# Side-chain swaps in a minibinder against a Rhodococcus enoyl-CoA hydratase

The target is a putative enoyl-CoA hydratase from Rhodococcus.

Target sequence: MTTGVTHPTELLDLVGAQIGTTDWYEITYEQVNLFADATGDYRTIPTHLQWTAGTLLADPVTPAYLTLALLPRALDDLLTFDSAPTTVDYSLDKVRFPAPAPVDARIRCTGQVLDARQCTLGIEVVFGLTFQAQGACQPACVAELVVIYR

Starting binder: GVRAAIEELERASRTADVRELVRLARPLVDELRRAGVDRAQQDYFKLNVGQLLFDKLDEEKRAAS

The predicted pose of the binder on its target:
């Protein structure tokens, strides 16, 4: 399920609440290849050694940043506003990659409002977002996203 | 800088297909590297590239169905 509100001010009352779980996304070989070509970064397999020891398998895994790049879409799928607020600021904090996600694995995101406060720029909200590959014991990505809505 | 490169790529993404977006992104990545932009900023640009690729591929799949 997902969360719909009218104005970002309503998030001030939702601190601690789960905002839902997305449908499954899939990161395909096509997307991984396009990402590698676009960035010049062809380290999709070897860089996974830092995420988990012993994941040197024949099957390629998704690059960490490509998994993380799902984050804006996931938030938009989890949380909608009738008022169509403007995002003034957008920053990431506490990004972790506990386990790799294989290419073509199904990945979904669960979200929680960790904090929300009114500030001079607008409503500052901290979201906790967890990307979980289907069948995995550990998340593929865990991040805190700070958004300021106006 | 990195923000200017992101804005250029976002602007181009409104009319480019996914293959053109890839062609436009690669020189910007190379330019940021040659300009000596630090690794964190280069990684931030790559993150934005990934986001645009997801969005553009979804647009093209919806248009094809």
């Amino acid at each position: 399920m997902t969360t719909g509100v009218t104005h970002p001010t309503e998030l001030l009352d939702l601190v601690g609440a789960q905002i839902g779980t997305t449908d499954w996304y899939e990161i395909t070989y096509e997307q991984v290849n396009l990402f590698a070509d676009a960035t010049g970064d062809y380290r999709t397999i070897p860089t996974h050694l830092q995420w988990t020891a012993g994941t040197l398998l024949a099957d390629p895994v998704t690059p960490a940043y490509l998994t993380l790049a799902l984050l804006p879409r996931a938030l938009d799928d989890l949380l909608t506003f009738d008022s169509a607020p403007t995002t003034v600021d957008y920053s990431l904090d506490k990004v972790r990659f506990p386990a790799p996600a294989p290419v073509d694995a199904r990945i979904r995101c669960t979200g929680q409002v960790l904090d929300a406060r009114q500030c001079t720029l607008g409503i500052e909200v901290v979201f906790g977002l967890t990307f979980q590959a289907q069948g995995a014991c550990q998340p593929a990505c865990v991040a805190e996203l700070v958004v300021i809505y106006r | 800088g990195v923000r200017a490169a992101i804005e250029e790529l976002e602007r181009a993404s409104r009319t480019a297909d996914v293959r053109e977006l890839v062609r436009l992104a690669r020189p910007l990545v190379d330019e940021l590297r040659r300009a000596g932009v630090d690794r964190a900023q280069q990684d931030y640009f790559k993150l934005n590239v990934g986001q645009l690729l997801f969005d553009k591929l979804d647009e093209e799949k919806r248009a094809a169905s």

All structures and binding effects described here are predicted by computation, and none is measured.

## Binder helix 3 and the surface around target Y65

The first step makes the swaps K46→T and L47→Q in binder helix 3, where K46 rests on target T39 and L47 on target Y65, L68 and A69. The pair is predicted to be deleterious, and the starting design remains the running best. T46 meets target F35 instead of T39, while Q47 loses Y65, perhaps because an amide suits this largely nonpolar patch poorly.

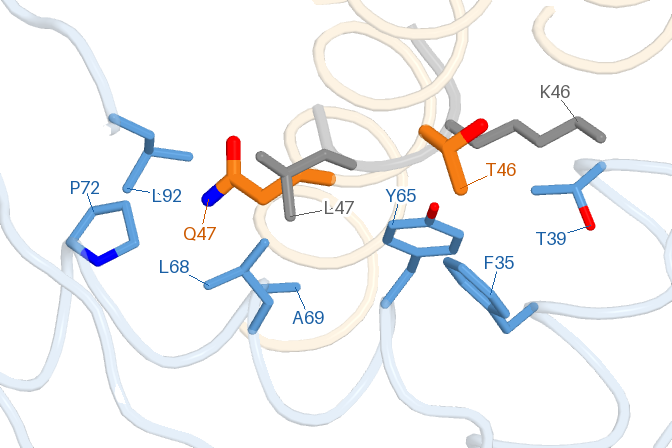
L47→Q and K46→T near target F35, T39, Y65, L68 and A69, with old side chains gray, new ones orange and target residues blue. These views use one predicted model apiece and draw its polar contacts as dashes; the text follows the consensus of the predictions, so the two can differ.

The next step combines L47→M with Q51→Y and L53→Q, replacing side chains that touch the target's Y65 patch, P72, and L34 and F35, respectively. This variant is predicted to bind far more weakly and is dropped. It has no reliable placement on the target, though a polar side chain beside L34 and F35 is a plausible cost.

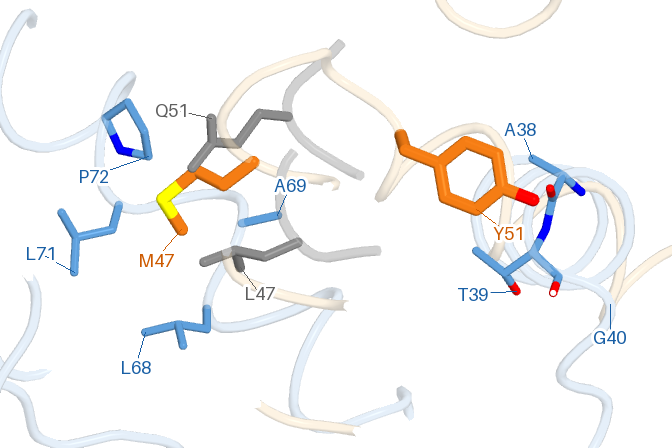
L47→M and Q51→Y, overlaid on the running best's pose, near target L68, A69 and P72.

A25→Y enlarges a helix 2 residue that grazes target A38, while L47→A trims the leucine on the Y65 patch. Together they are expected to hurt badly, and neither is kept. The binding geometry becomes uncertain; tyrosine may crowd A38, or alanine may leave the patch uncovered.

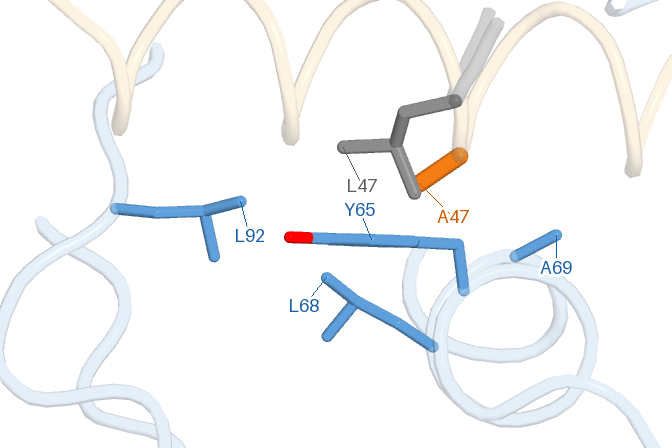
L47→A beside target Y65, L68 and A69.

L47→E then accompanies V22→N and L57→I. In helix 2, V22 lies against target L34, D37 and A38; in helix 3, L57 lies against target Q31 and L34. The set is predicted to be very harmful and is discarded. No dependable complex emerges, possibly because burying a carboxylate and an amide costs hydration that the target cannot repay.

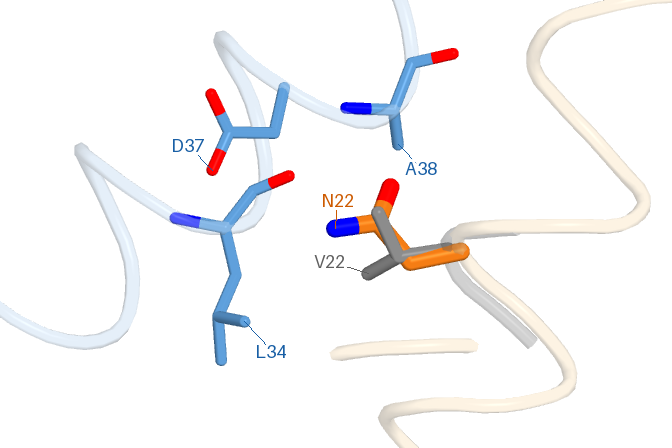
V22→N, overlaid on the running best's pose, beside target L34, D37 and A38.

## The surface between target F35 and R73

The following step makes R26→Y, L53→M and F54→I. Binder R26 hydrogen-bonds to the backbone of target D37 and A38 and leans on A38 and G40, and L53 covers target L34 and F35. F54 sits among target I27, Q31, L66, A69 and L70, with a backbone hydrogen bond to R73. Much weaker binding is predicted, so the running best stands. With three sites altered and the pose unresolved, the cause is unclear.

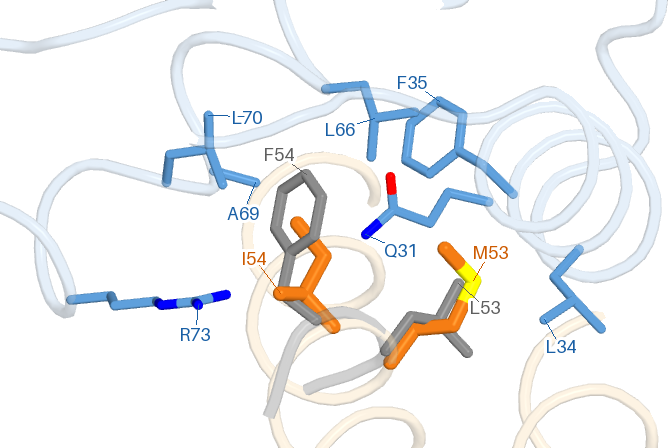
F54→I and L53→M among target Q31, L34, F35, L66, A69 and L70.

R26→Y recurs with F54→H, in the same pocket, and D43→L, which replaces a helix 3 residue hydrogen-bonded to target Y65. The combination is predicted to be strongly deleterious and is set aside. Its placement is again uncertain. Leucine cannot make the side-chain hydrogen bond, and histidine may be too polar for the pocket.

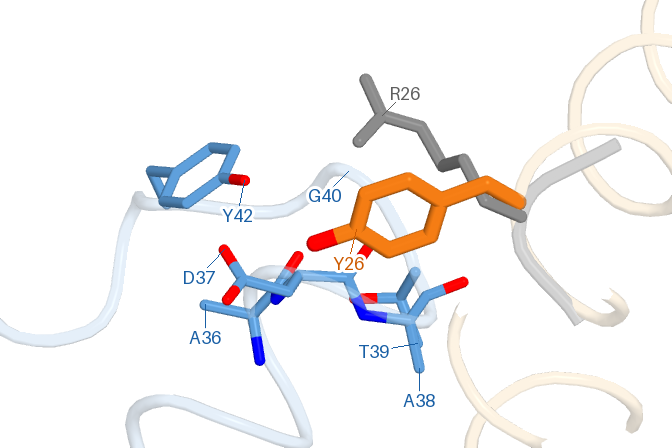
R26→Y, overlaid on the running best's pose, near target D37, A38, T39 and G40.

G50→F adds a ring in the middle of helix 3, where glycine only brushes target F35, L66 and A69, and L53→V shortens the leucine on target L34 and F35. The swaps are expected to hurt considerably and are not retained. F50 reaches F35 and A69, but V53 loses F35, binder F54 loses target I27, and binder L57 loses target Q31. The ring may hold the helix away from the surface.

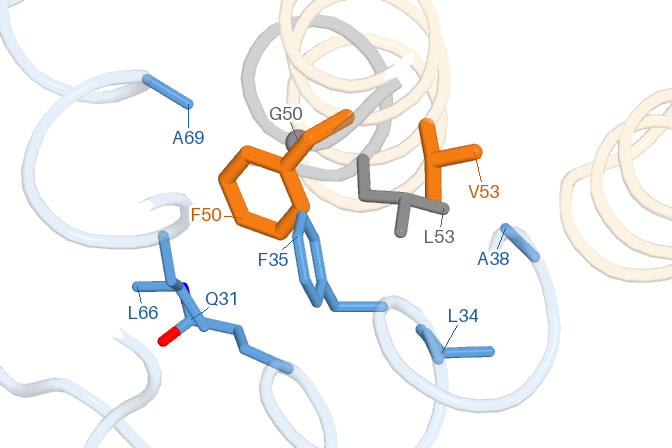
G50→F and L53→V near target L34, F35, L66 and A69.

The same glycine changes in G50→V, alongside K46→V and L57→I, whose original side chains touch target T39 and target Q31 and L34, respectively. The prediction is for far weaker binding, leaving the running best unchanged. No trustworthy pose results. All three new residues are β-branched, which could strain the helix or crowd its contact face.

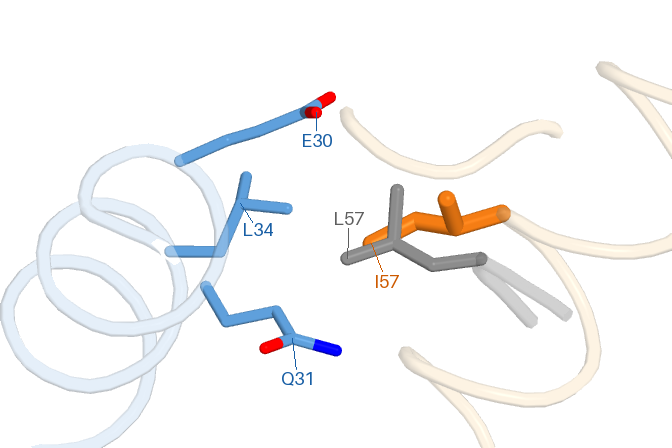
L57→I beside target E30, Q31 and L34.

L47→Q returns on the Y65 patch, now with D58→N, which replaces a helix 3 aspartate salt-bridged to target R73. This pair is predicted to be severely harmful and is dropped. The complex is poorly defined. Since the earlier Q47 variant suffers less, losing the charge at 58 may add to the damage, although that variant also carries T46.

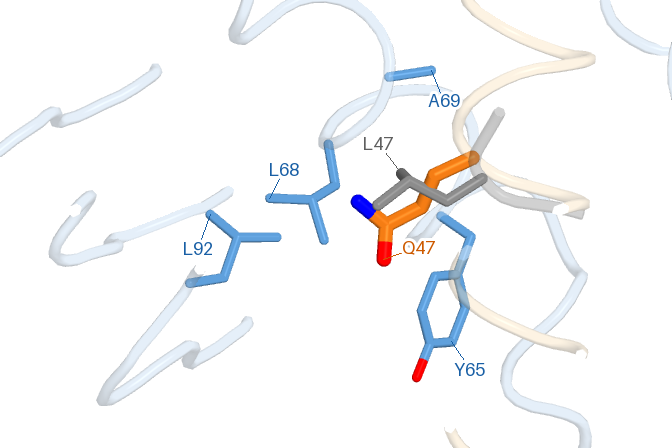
L47→Q beside target Y65, L68 and A69.

G50→S places a small side chain facing target F35, L66 and A69, and D55→N alters the other aspartate paired with target R73. The variant is predicted to bind more weakly and is not adopted. S50 touches F35, while N55 has no lasting partner. Binder L53, F54 and L57 lose the same contacts as in the F50 variant, suggesting that even serine may displace the helix.

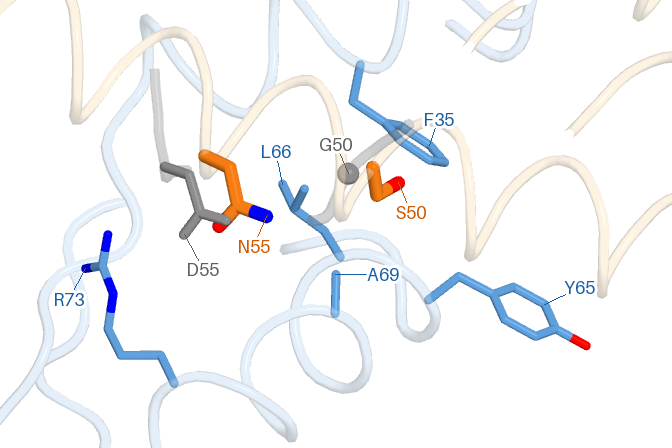
G50→S and D55→N near target F35, L66, A69 and R73.

L47→V shortens the residue on target Y65, L68 and A69, and F54→L replaces the ring in the pocket around target L66 and L70. The pair is predicted to be beneficial and becomes the running best. V47 keeps its patch, and L54 keeps all its partners except I27. Binder K61 gains a salt bridge to target E30, although binder L53 loses target L34 and F35 and binder L57 loses Q31. Smaller nonpolar side chains may let the helix settle better, but neither swap can be credited alone.

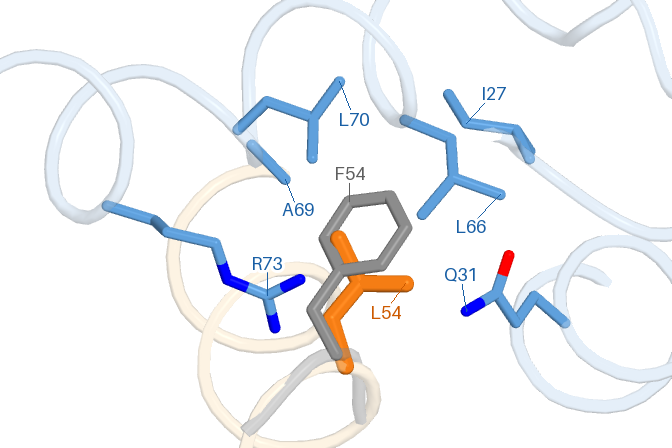
F54→L among target I27, Q31, L66, A69, L70 and R73.

## Binder helix 2 and the edge near target L34

With V47 and L54 in place, the next step makes V22→A, D38→P and D43→N. V22 touches target L34, D37 and A38, binder D38 lies in a loop without a steady partner, and D43 now hydrogen-bonds to target H48 and Y65. These swaps are expected to help, and all three enter the running best. A22 retains only A38, N43 retains Y65, and P38 stays clear of the target. Binder V18 gains target L34, and binder L57 regains Q31. Alanine may allow a closer approach and proline may stiffen the loop, but the contacts do not single out a cause.

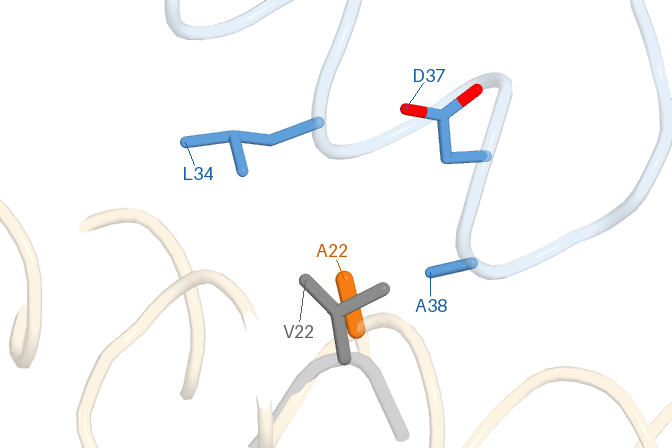
V22→A beside target L34, D37 and A38.

R19→F changes a helix 2 residue that skims target L34, while K61→L replaces the helix 3 lysine paired with target E30. The effect is predicted to be highly deleterious, so both are discarded. F19 settles against L34, but binder L57 loses that contact and L61 has no stable partner. The ring apparently does not make up for the missing salt bridge.

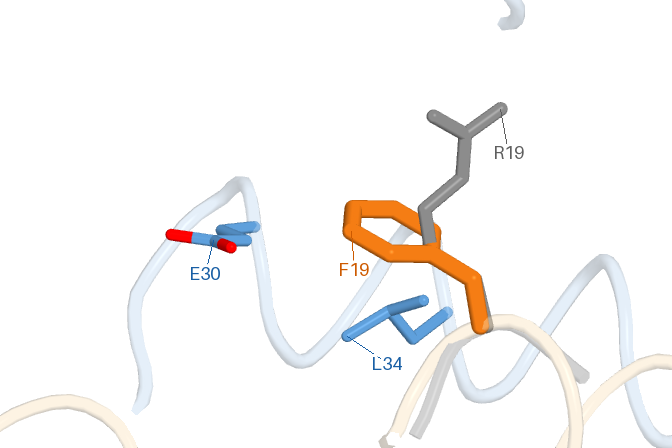
R19→F near target E30 and L34.

R19→Y puts another ring beside target L34, and D55→Y replaces an aspartate bridged to target R73. Weaker binding is predicted, and the running best holds. Y19 contacts L34 and hydrogen-bonds to target E30, whereas Y55 makes no persistent contact. Again, a lost ion pair may outweigh gains at the edge.

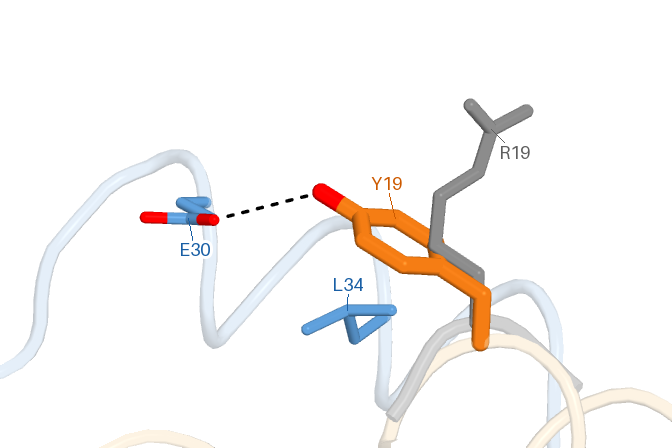
R19→Y near target E30 and L34.

## The face of helix 3 opposite target A69

D55→Y, at the R73 salt bridge, is next paired with L54→A, which trims the leucine among target Q31, L66, A69 and L70. This step is predicted to be very harmful and is not carried forward. A54 only grazes Q31, and Y55 only grazes R73. Binder V47 loses target Y65, and binder D58 loses its salt bridge. The larger penalty than in the previous Y55 variant suggests that the pocket needs filling, though the two also differ at position 19.

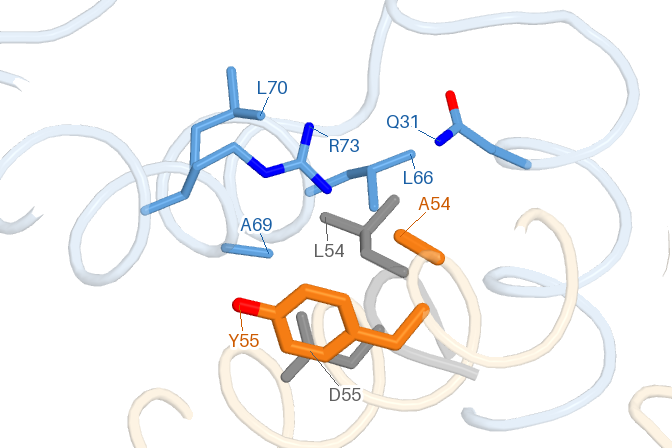
L54→A and D55→Y near target Q31, L66, A69, L70 and R73.

V47→W, G50→L and D58→W enlarge the residues facing the target's Y65 patch, F35 and R73, respectively. The variant is predicted to bind much more weakly and is dropped. W47 hydrogen-bonds to the backbone of target L68 and reaches P72 and L92, L50 meets target F35, Y65 and A69, and W58 lies on target Y25 and R73. Binder K46 also pairs with target D41. However, binder N43 loses Y65, binder L54 loses Q31, and binder R62 approaches the like-charged R73. The added bulk probably shifts the helix into a poorer fit.

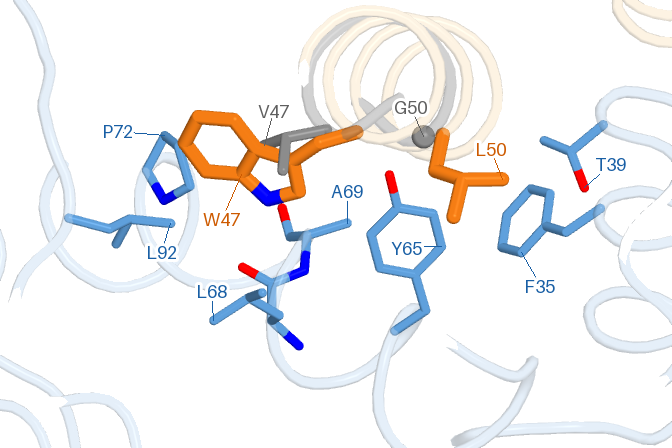
V47→W and G50→L near target F35, Y65, L68, A69, P72 and L92.

R19→D, Q51→W and L57→M replace residues that, in turn, skim target L34, rest on target P72, and cover target E30, Q31 and L34. The set is expected to hurt and is not kept. D19 and M57 preserve their contacts, W51 adds target Y90, and a few nonpolar contacts appear elsewhere. Binder D55 and K61 lose their salt bridges to target R73 and E30, which may account for the decline.

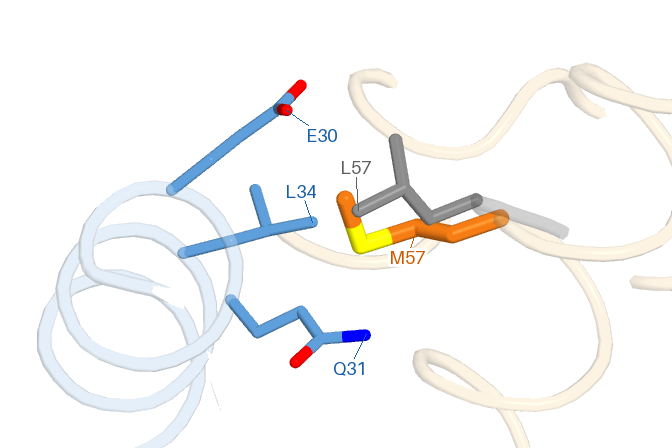
L57→M beside target E30, Q31 and L34.

L53→F, L54→S and L57→E exchange the leucines that together cover the target's L34, F35, Q31 and L66 pocket. A large loss of binding is predicted, and the running best is unchanged. The binder finds no convincing position. Serine probably underfills the pocket, and glutamate may be repelled by target E30.

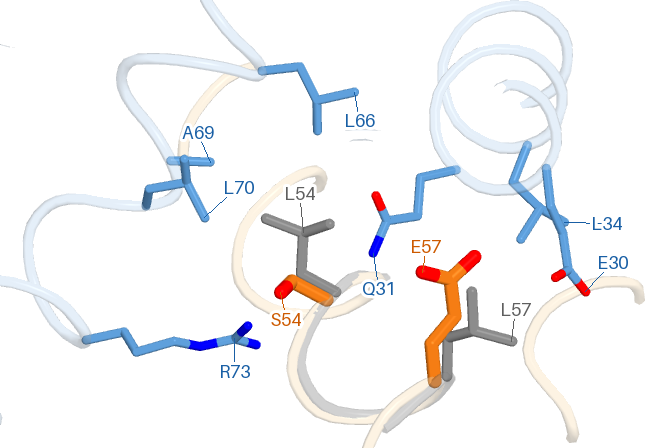
L54→S and L57→E, overlaid on the running best's pose, near target E30, Q31, L34, L66 and L70.

R33→Y alters a helix 2 residue with no steady partner, together with G50→N, facing target F35, L66 and A69, and L53→I, on target L34 and F35. The swaps are predicted to be strongly deleterious and are discarded. The pose is too uncertain to interpret, but the result fits the pattern that every variant with a side chain at 50 fares worse.

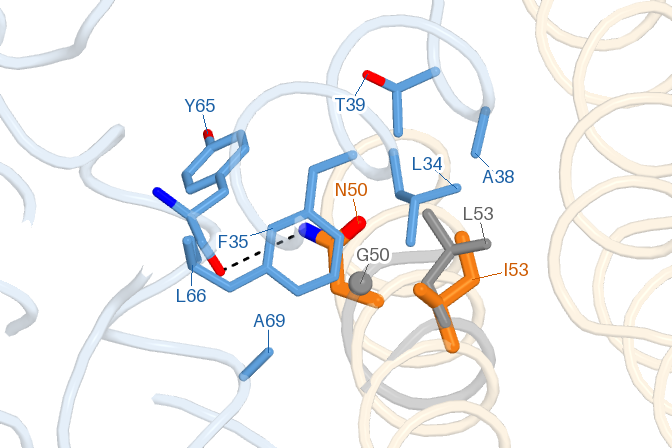
G50→N and L53→I near target L34, F35, L66 and A69.

## What the target favors in a binder

The best design overall carries V22→A, D38→P, D43→N, L47→V and F54→L. It is predicted to bind far more tightly than the starting design, with a confidently modelled interface.

Final binder: GVRAAIEELERASRTADVRELARLARPLVDELRRAGVPRAQQNYFKVNVGQLLLDKLDEEKRAAS

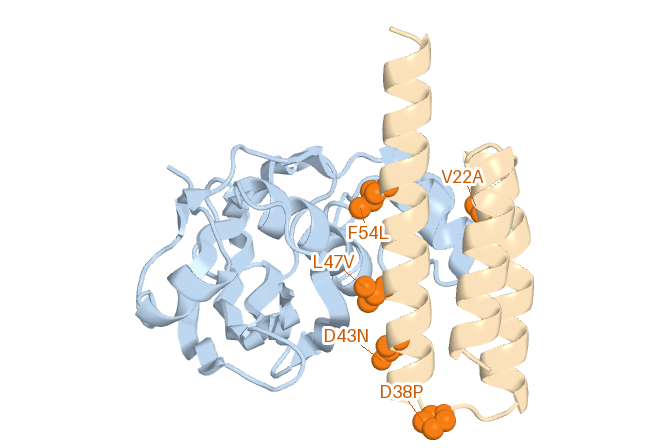
The whole final complex, with the target pale blue, the binder pale orange and side chains that differ from the start as orange spheres.

Because every step combines swaps, the preferences at single positions are inferences. The predictions favor moderately sized nonpolar side chains along binder helix 3: valine at 47 on target Y65, L68 and A69, and leucine at 54 among target Q31, L66, A69 and L70. They also favor keeping binder L53 and L57 over target L34, with glycine at 50 allowing a close approach.

Around this core, the favored design holds binder D55 and D58 against target R73, and binder K61 against target E30. Binder N43 hydrogen-bonds to target Y65, while binder K46 and Q51 rest on target T39 and P72. In helix 2, binder V18 meets target L34, alanines at 22 and 25 fit against target A38, V29 touches target T39, and R26 bonds to the target backbone at D37 and A38.

The predictions argue against any of the tested side chains at 50, against polar or very small residues at 47 and 54, and against added bulk that gains new contacts at the expense of the salt bridges.